Researcher: This site asks a binder to cover exposed hydrophobic side chains while satisfying the polar and charged groups around them. The target is a CHY-type domain-containing protein, and the binder is a nanobody, numbered sequentially along its chain.

Target sequence: MDTAGPAVKGLDVTALTQCAHWHSPRDIIAIRHKCCGEYYACISCHEALAGHAPLTWPRAERETKAVLCGKCRHELTIEEYLSCVSVCPGCQAEFNPGCSNHYHLYFEM

Starting nanobody: QVKLEESGGGLVQAGGSLRLSCAASGRTSDILAVGWFRQTPGKERELVAAILLISDFAHYADSVKGRFTISRDNAKSTVYLQMNSLKPEDTAVYYCAAKGLDSSFVYWGPGTQVTVSS

Backbone model:
């Protein structure tokens, strides 16, 4: 089947992991949350559905696979995602560069 | 504002080496990551190598692994791309790009041509 890889939770989640809150052509990543190990399309989807407070990934855990490219379904480690200059290293799809304004909600910086 | 300027491009025979430099000036303390992209006519830019400045973690496209090395010089705010065992397929305009923390956009240099002749 064409959607191999982890399930992504959220409101109105598309095959590209866009959601009700973020649905531009470049809003195509999902984040695995430290608190529960589940992928959500965005922090607001987690707030709406998870029933617990979010935790950030510590600096020491940046080798953890916690970012999903919705285009190719390749999982990235946190350090791969932070270094990629807003481009998927697996398929070269463009990510929204403005997501760096929200890194602190997911990752210790 | 961040300004990026590439240097070190040129003409080289297959099997040869070049070292590209990306010098950053301006508000360089905001830069989180620097990447090298390349573009051939009629194709989209492709990420070739990237480095995370807070840890020196580096990653590479499969097509250049083992041949290219990205690094940086802390004292000079300069990122390098060492390109060894060059092939004609590596011919492209090479751009450095920087992504800052808390920034909505990527800063780009003007590019430098690399030409690998057989």
């Amino acid at each position: 089947m064409d959607t191999a890889g982890p399930a992504v939770k959220g409101l109105d989640v598309t095959a590209l992991t866009q959601c009700a809150h973020w649905h531009s052509p470049r809003d195509i990543i999902a984040i695995r949350h430290k608190c529960c190990g589940e992928y959500y399309a965005c922090i607001s989807c987690h707030e709406a559905l998870a029933g617990h407070a979010p935790l950030t990934w510590p600096r020491a855990e940046r080798e953890t696979k916690a970012v999903l490219c919705g285009k190719c379904r390749h999982e990235l480690t946190i350090e791969e995602y932070l270094s990629c200059v807003s481009v998927c290293p697996g398929c070269q799809a463009e990510f929204n560069p403005g997501c760096s304004n929200h890194y602190h909600l997911y990752f210790e910086m | 504002q961040v300004k990026l300027e590439e240097s070190g491009g040129g003409l080289v025979q297959a099997g040869g080496s070049l070292r590209l430099s990306c010098a950053a000036s301006g508000r360089t303390s905001d830069i989180l990551a620097v990447g090298w992209f390349r573009q051939t006519p009629g194709k989209e830019r492709e990420l070739v190598a990237a480095i995370l400045l807070i840890s020196d973690f580096a990653h590479y496209a499969d097509s250049v692994k083992g041949r290219f090395t990205i690094s940086r010089d802390n004292a000079k705010s300069t990122v390098y791309l060492q390109m060894n065992s060059l092939k004609p397929e590596d011919t492209a305009v090479y751009y450095c790009a920087a992504k800052g923390l808390d920034s909505s956009f990527v800063y780009w240099g003007p590019g430098t041509q690399v030409t690998v002749s057989s």

How do they meet?

Modeller: Every structure and binding outcome here comes from prediction, with nothing measured. Binder Leu32, Ala33, Leu52 and Phe57 cover the target's helical stretch from Glu79 to Ser83. Binder Phe37, Lys99 and Val106 gather around target Val85, while CDR3 hydrogen-bonds to target Pro97, Ser100 and Asn101. Each substitution is made in the template, meaning the best nanobody so far.

Researcher: Will p.Ala50Ile + p.Val106Arg let the binder engage the target more strongly?

Modeller: No, far less strongly, the prediction says, and no reliable pose emerges. In the template, Ala50 grazes target Ser83 and Val106 rests against target Val85. Arginine may put charge into a hydrophobic contact, or isoleucine may be too bulky.

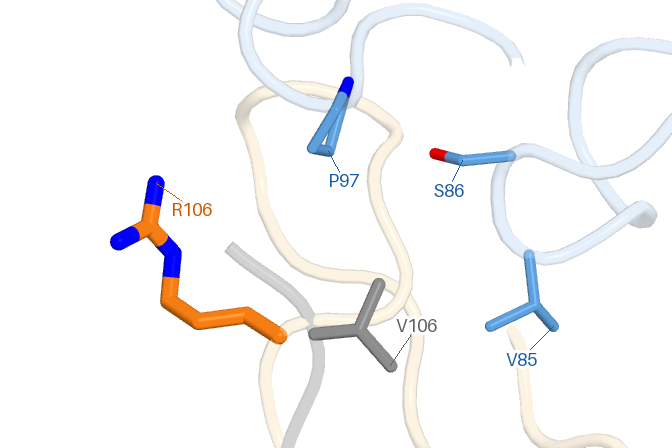
Close-up of p.Val106Arg overlaid on the template pose near target Val85, Ser86 and Pro97, with the old side chain gray, the new orange and target residues blue. Each close-up shows one of several predicted models, with close polar atoms joined by dashes; the text follows the consensus of the predictions, so the two can differ.

Researcher: Which direction does binding move with p.Phe57Tyr + p.Ala97Phe?

Modeller: Sharply downward in the model, which cannot place the binder confidently. Binder Phe57 lies against target Glu79 and Glu80, and binder Ala97 just reaches target Val85. A ring replacing that methyl could cause crowding, though the tyrosine hydroxyl may also matter.

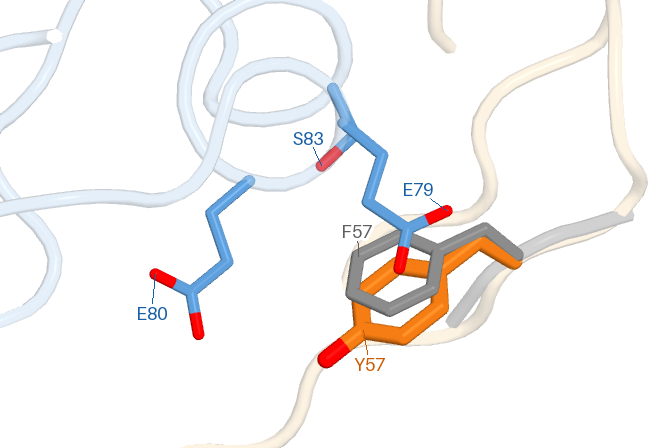
Overlay of p.Phe57Tyr on the template pose, beside target Glu79, Glu80 and Ser83.

Researcher: Estimate whether p.Ala50His + p.Ser104Glu improves, impairs or maintains binding.

Modeller: It likely impairs it severely, with no dependable predicted complex. Histidine adds a ring where Ala50 skims target Ser83, and glutamate replaces the serine that hydrogen-bonds to target Asn101. Either could be responsible.

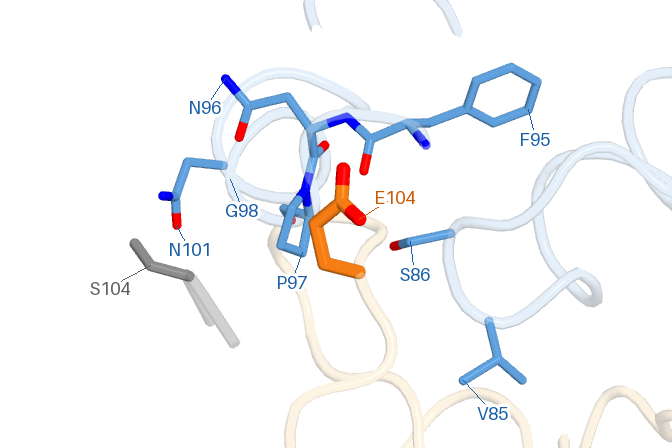
Overlay of p.Ser104Glu on the template pose, near target Pro97, Gly98 and Asn101.

Researcher: Will p.Gly35Glu + p.Leu52Phe strengthen engagement?

Modeller: No, predicted binding is much weaker and the pose is uncertain. Binder Gly35 sits at the edge of target Val85, while Leu52 fits against target Glu79, Leu82 and Ser83. Both positions grow, so crowding is plausible at either.

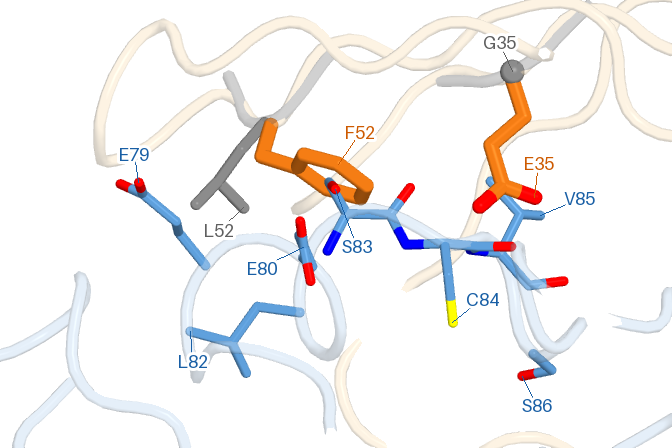
Overlay of p.Gly35Glu + p.Leu52Phe on the template pose, along target Glu79, Leu82, Ser83 and Val85.

Researcher: Which way does binding go with p.Ile51Ser + p.Ala97Asn?

Modeller: Steeply downward, by prediction, without a settled pose. Binder Ile51 and Ala97 only brush target Ser83 and Val85, respectively, so the contacts explain little. Making both polar might disturb the nanobody's own packing.

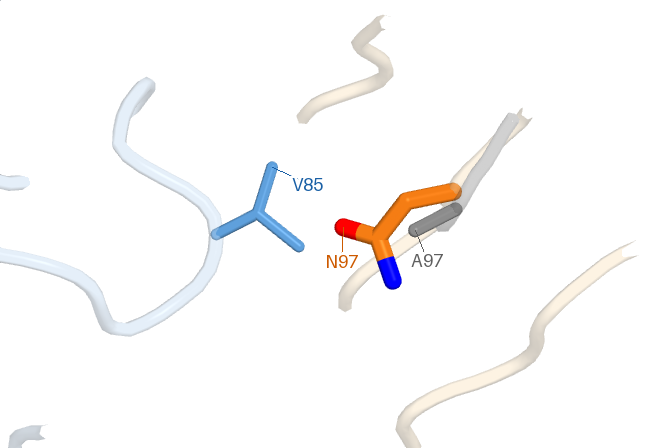
Overlay of p.Ala97Asn on the template pose, next to target Val85.

Researcher: What is your estimate for p.Phe57Leu + p.Ser103Val?

Modeller: A large predicted impairment, with no trustworthy placement. Leucine offers target Glu79 and Glu80 less surface than the ring does. Binder Ser103 makes a backbone hydrogen bond to target Ser100, which valine could keep in principle, although its branching might shift the loop.

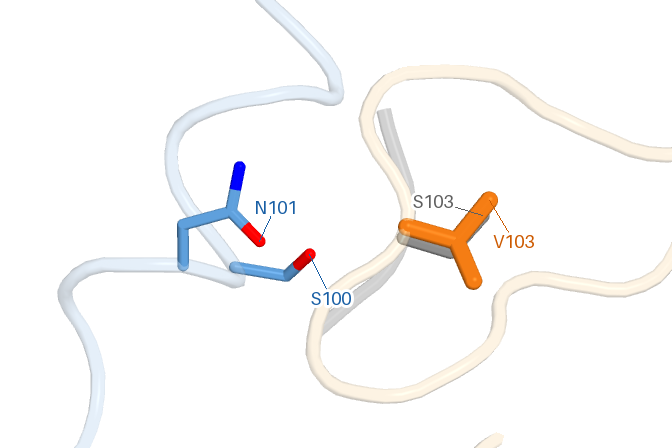
Close-up of p.Ser103Val with target Ser100 and Asn101.

Researcher: Will p.Leu52Arg + p.Ser103Tyr give a stronger hold?

Modeller: No, a far weaker one is expected, and the pose is unresolved. Arginine brings length and charge to the contact with target Leu82, while tyrosine adds bulk beside the backbone bond to target Ser100. Their effects cannot be separated.

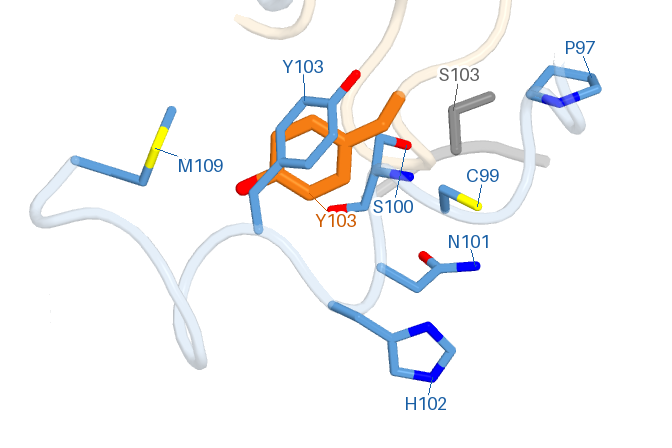
Overlay of p.Ser103Tyr on the template pose, near target Ser100, Asn101 and Tyr103.

Researcher: Where does binding move with p.Ala33Ser?

Modeller: Nowhere; the prediction stays about flat. In CDR1, serine lies against target Ser83 just as alanine does. The hydroxyl seems to fit but gains no hydrogen bond to the target, so the template keeps alanine.

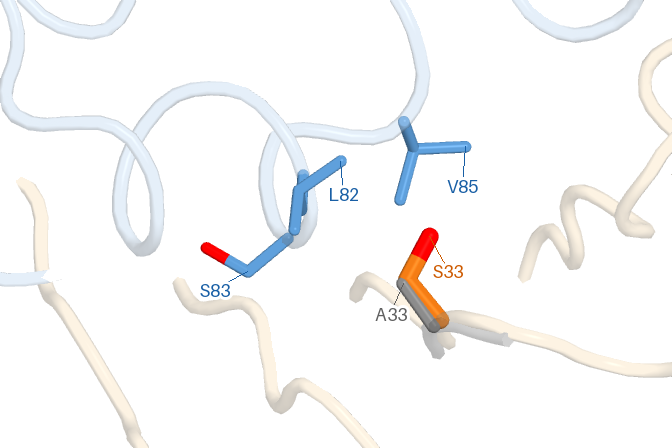
Close-up of p.Ala33Ser with target Leu82, Ser83 and Val85.

Researcher: Does p.Ser104Arg improve, impair or maintain binding?

Modeller: It likely maintains it, according to the model. This CDR3 position trades its hydrogen bond to target Asn101 for packing against target Gly98. Room for arginine suggests an open edge of the interface. The template stays as it is.

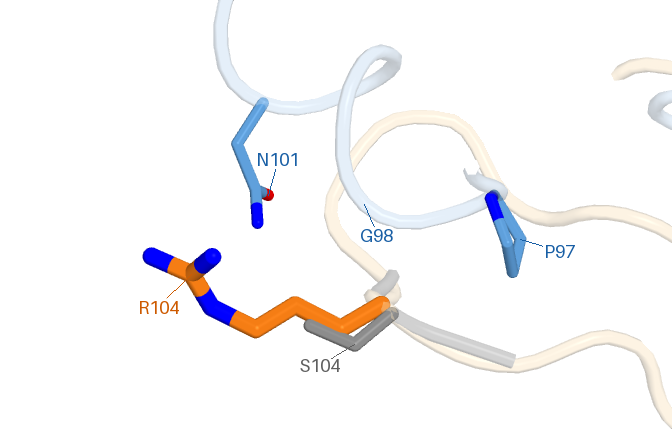
Close-up of p.Ser104Arg with target Pro97, Gly98 and Asn101.

Researcher: Will the binder engage more strongly with p.Phe57Gly + p.Ser103Arg?

Modeller: No, much less strongly in the prediction, which finds no convincing pose. Glycine removes the ring covering target Glu79 and Glu80 and may loosen CDR2. Arginine could also unsettle the backbone bond to target Ser100.

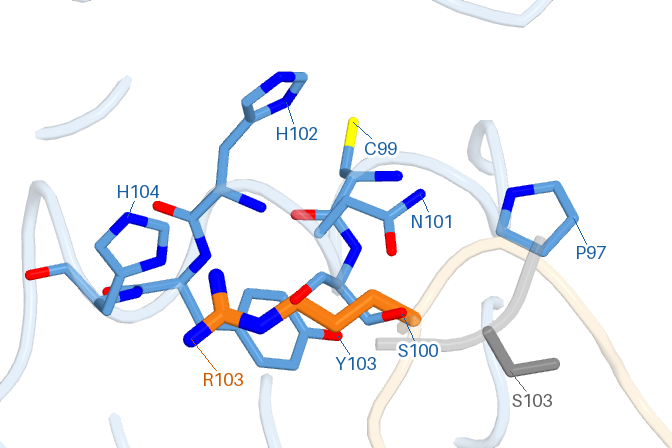
Overlay of p.Ser103Arg on the template pose, near target Ser100, Asn101 and Tyr103.

Researcher: Which direction does p.Ser104Ala take binding?

Modeller: Neither; computed binding is about level, and the template is unchanged. Alanine loses the hydrogen bond to target Asn101 and only skims target Pro97 and Gly98, while binder Leu101 gains a backbone bond to target Ser100. Together with the arginine design, this suggests the serine's bond is dispensable.

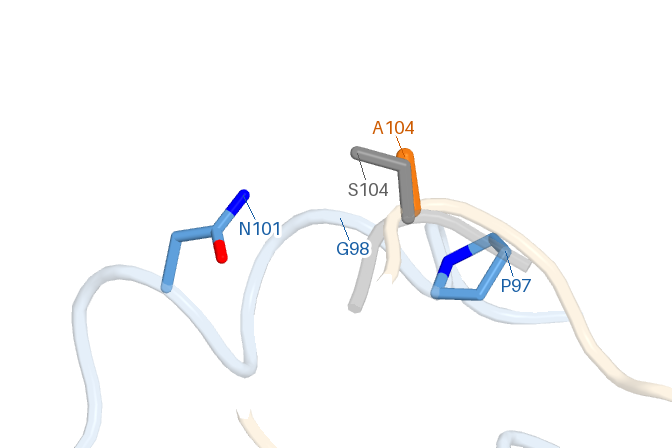
Close-up of p.Ser104Ala with target Pro97, Gly98 and Asn101.

Researcher: Estimate the effect of p.Gly35Ser + p.Ser103Lys.

Modeller: Predicted binding is badly impaired, with no reliable pose. Serine adds a side chain beside target Val85, and lysine adds a long one near target Ser100. Binder Ser103 may help shape its loop, but every replacement so far comes with another substitution, leaving that unproven.

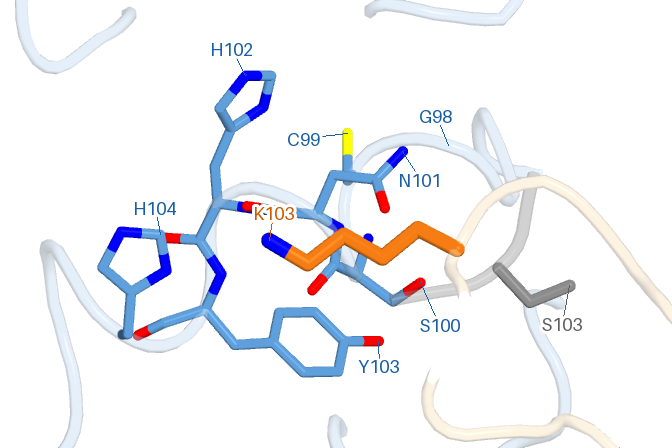
Overlay of p.Ser103Lys on the template pose, near target Ser100, Asn101 and His102.

Researcher: Will p.Lys99His let the binder engage more strongly?

Modeller: Yes, more strongly, by prediction. Like lysine, histidine packs against target Val85 and Pro97 and hydrogen-bonds to the Pro97 backbone and to target Ser100. What changes is the neighboring loop, where binder Gly100 and Asp102 gain backbone bonds to target Ser100. I infer that the shorter, more rigid side chain lets CDR3 seat better. This design becomes the template.

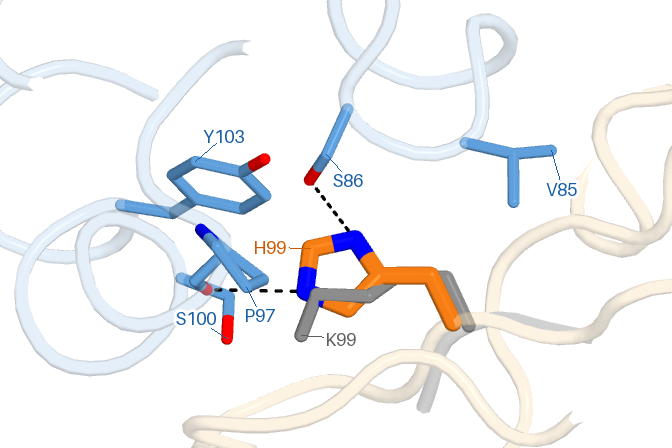
Close-up of p.Lys99His with target Val85, Pro97 and Ser100.

Researcher: Which way does binding move with p.Ala50Ser + p.Phe57Leu?

Modeller: Downward in the model, so the template stands. Binder Ser50 turns a glancing contact into a hydrogen bond with the backbone of target Ser83, and binder Ser55 gains one to target Glu79. However, Leu57 keeps only target Glu79, whereas the ring also covers Glu80 and Ser83, and binder Leu32 loses target Met109. Lost packing may outweigh the new bonds, though neither substitution is isolated.

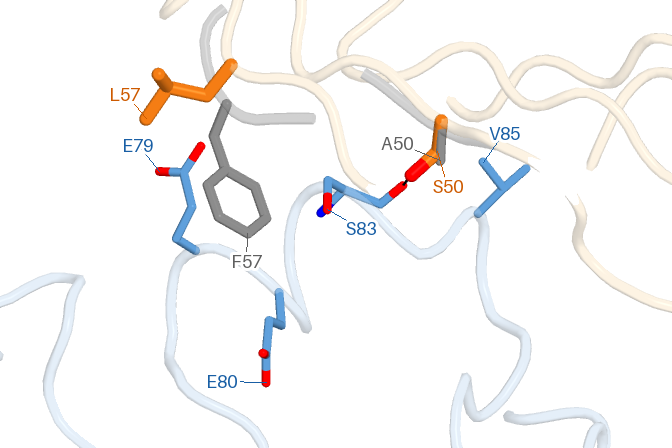
Close-up of p.Ala50Ser + p.Phe57Leu with target Glu79, Glu80, Ser83 and Val85.

Researcher: Does p.Leu52Phe improve, impair or maintain binding?

Modeller: It likely impairs it greatly, leaving no credible predicted pose. This time the substitution acts alone. Leucine nestles against target Glu79, Leu82 and Ser83, and a broad, rigid ring presumably cannot match that shape. A tight fit would also be consistent with the earlier arginine design.

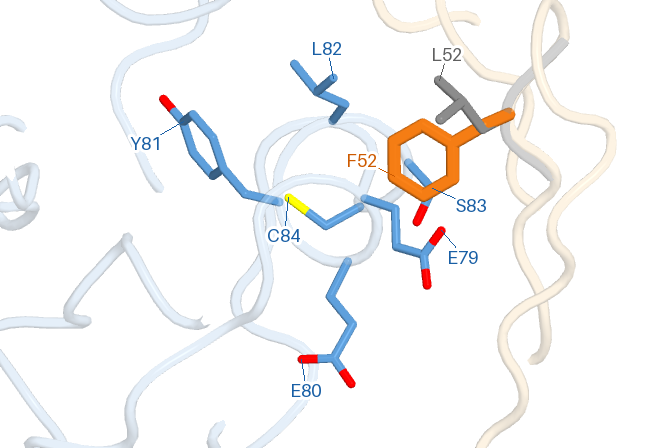
Overlay of p.Leu52Phe on the template pose, against target Glu79, Leu82 and Ser83.

Researcher: Will p.Val34Ile tighten the interaction?

Modeller: No, predicted binding is about as strong. Both side chains make only marginal contact with target Val85, so the extra carbon apparently adds nothing useful. The template keeps valine.

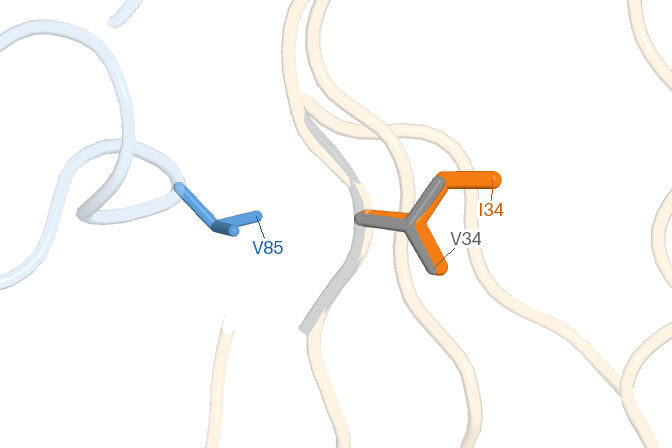
Close-up of p.Val34Ile with target Val85.

Researcher: Where does p.Gly35Arg send binding?

Modeller: Far downward in the prediction, with the pose again in doubt. Glycine may leave space that target Val85 needs. Arginine alone is enough for this loss, and the paired glutamate and serine designs fit the same idea without proving it.

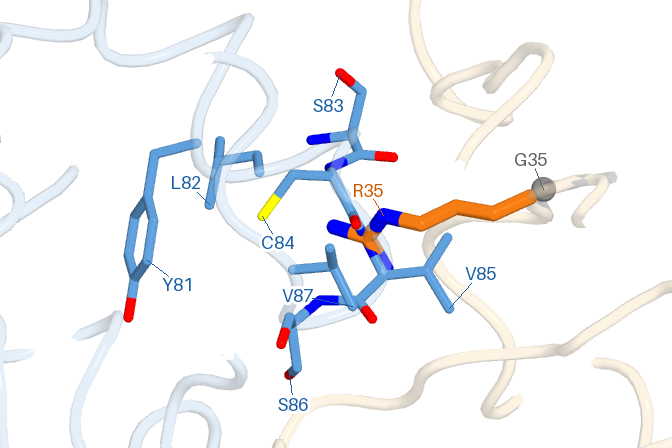
Overlay of p.Gly35Arg on the template pose, near target Cys84, Val85 and Ser86.

Researcher: What do you estimate for p.Ala33Ser + p.Ile54Glu?

Modeller: It likely improves binding, the model says, and both substitutions enter the template. In CDR2, Ile54 hardly reaches target Arg62, whereas glutamate forms salt bridges with target Arg59 and Arg62. Binder Ser33 keeps the contact with target Ser83, and binder Leu32 loses target Met109. Since p.Ala33Ser alone is neutral in the earlier template, the charge pairing is the probable source of the gain.

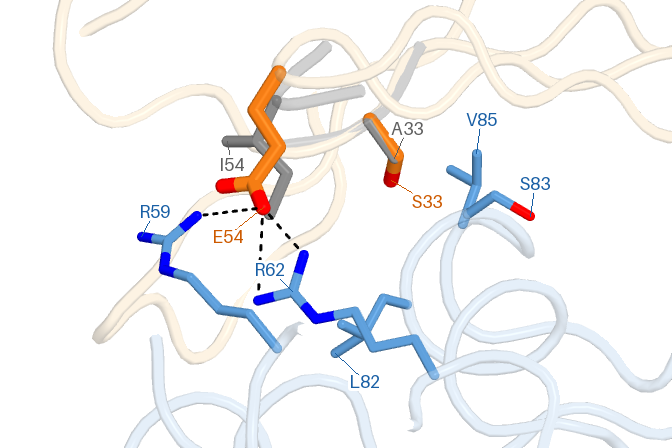
Close-up of p.Ala33Ser + p.Ile54Glu with target Arg59, Arg62 and Ser83.

Researcher: Will p.Ser104Ala + p.Phe105Glu let the binder engage more strongly?

Modeller: No, about as strongly, by prediction, so neither is kept. In this template, Ser104 only grazes target Pro97, Gly98 and Asn101, and alanine still brushes Pro97 and Gly98. Binder Glu105, like phenylalanine, just skims target Pro97. This acid finds no salt bridge, which may be why it adds little.

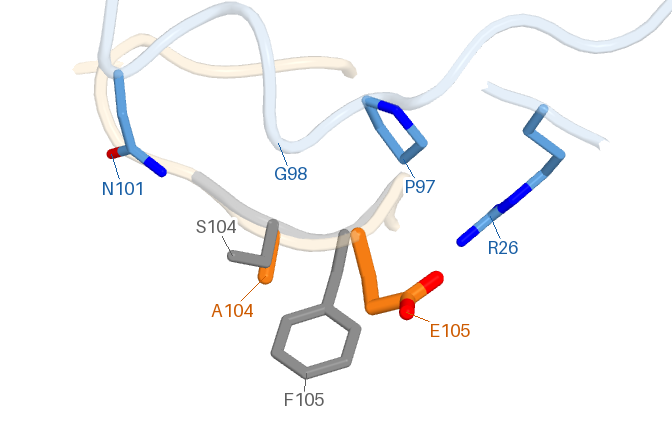
Close-up of p.Ser104Ala + p.Phe105Glu with target Arg26, Pro97, Gly98 and Asn101.

Researcher: Which design is best overall?

Modeller: The one carrying p.Ala33Ser + p.Ile54Glu + p.Lys99His. Its predicted binding is far better than the starting nanobody's, and its interface is modelled with confidence.

Final nanobody: QVKLEESGGGLVQAGGSLRLSCAASGRTSDILSVGWFRQTPGKERELVAAILLESDFAHYADSVKGRFTISRDNAKSTVYLQMNSLKPEDTAVYYCAAHGLDSSFVYWGPGTQVTVSS

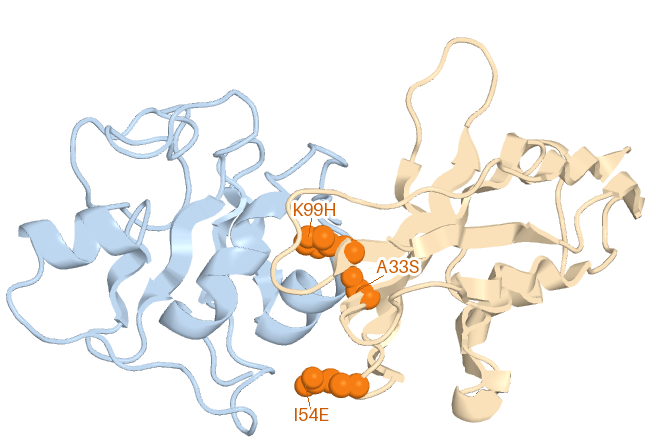
The whole final complex, with the target pale blue, the binder pale orange and side chains that differ from the start shown as orange spheres.

Researcher: What does this target want from a binder?

Modeller: The predictions favor closely fitted hydrophobic packing with well-placed polar partners around it. Along the target's helix, that means binder Leu32 against Leu82 and Tyr103, binder Leu52 against Leu82 and Ser83, and probably a phenylalanine at binder position 57 across Glu79, Glu80 and Ser83. Binder Phe37 and Val106 supply nonpolar cover for target Val85.

They also favor histidine at binder position 99, against target Val85 and Pro97, with the backbone of binder Gly100, Asp102 and Ser103 hydrogen-bonding to target Ser100. Glutamate at binder position 54 complements target Arg59 and Arg62. Binder position 33 accepts alanine or serine, 34 accepts valine or isoleucine, and 104 and 105 appear tolerant.

The clearest things to avoid are phenylalanine at binder position 52 and arginine at 35, where glycine looks safest. Larger residues at binder positions 50, 97, 103 and 106 are also suspect, as is serine at 51, though that evidence comes only from paired substitutions.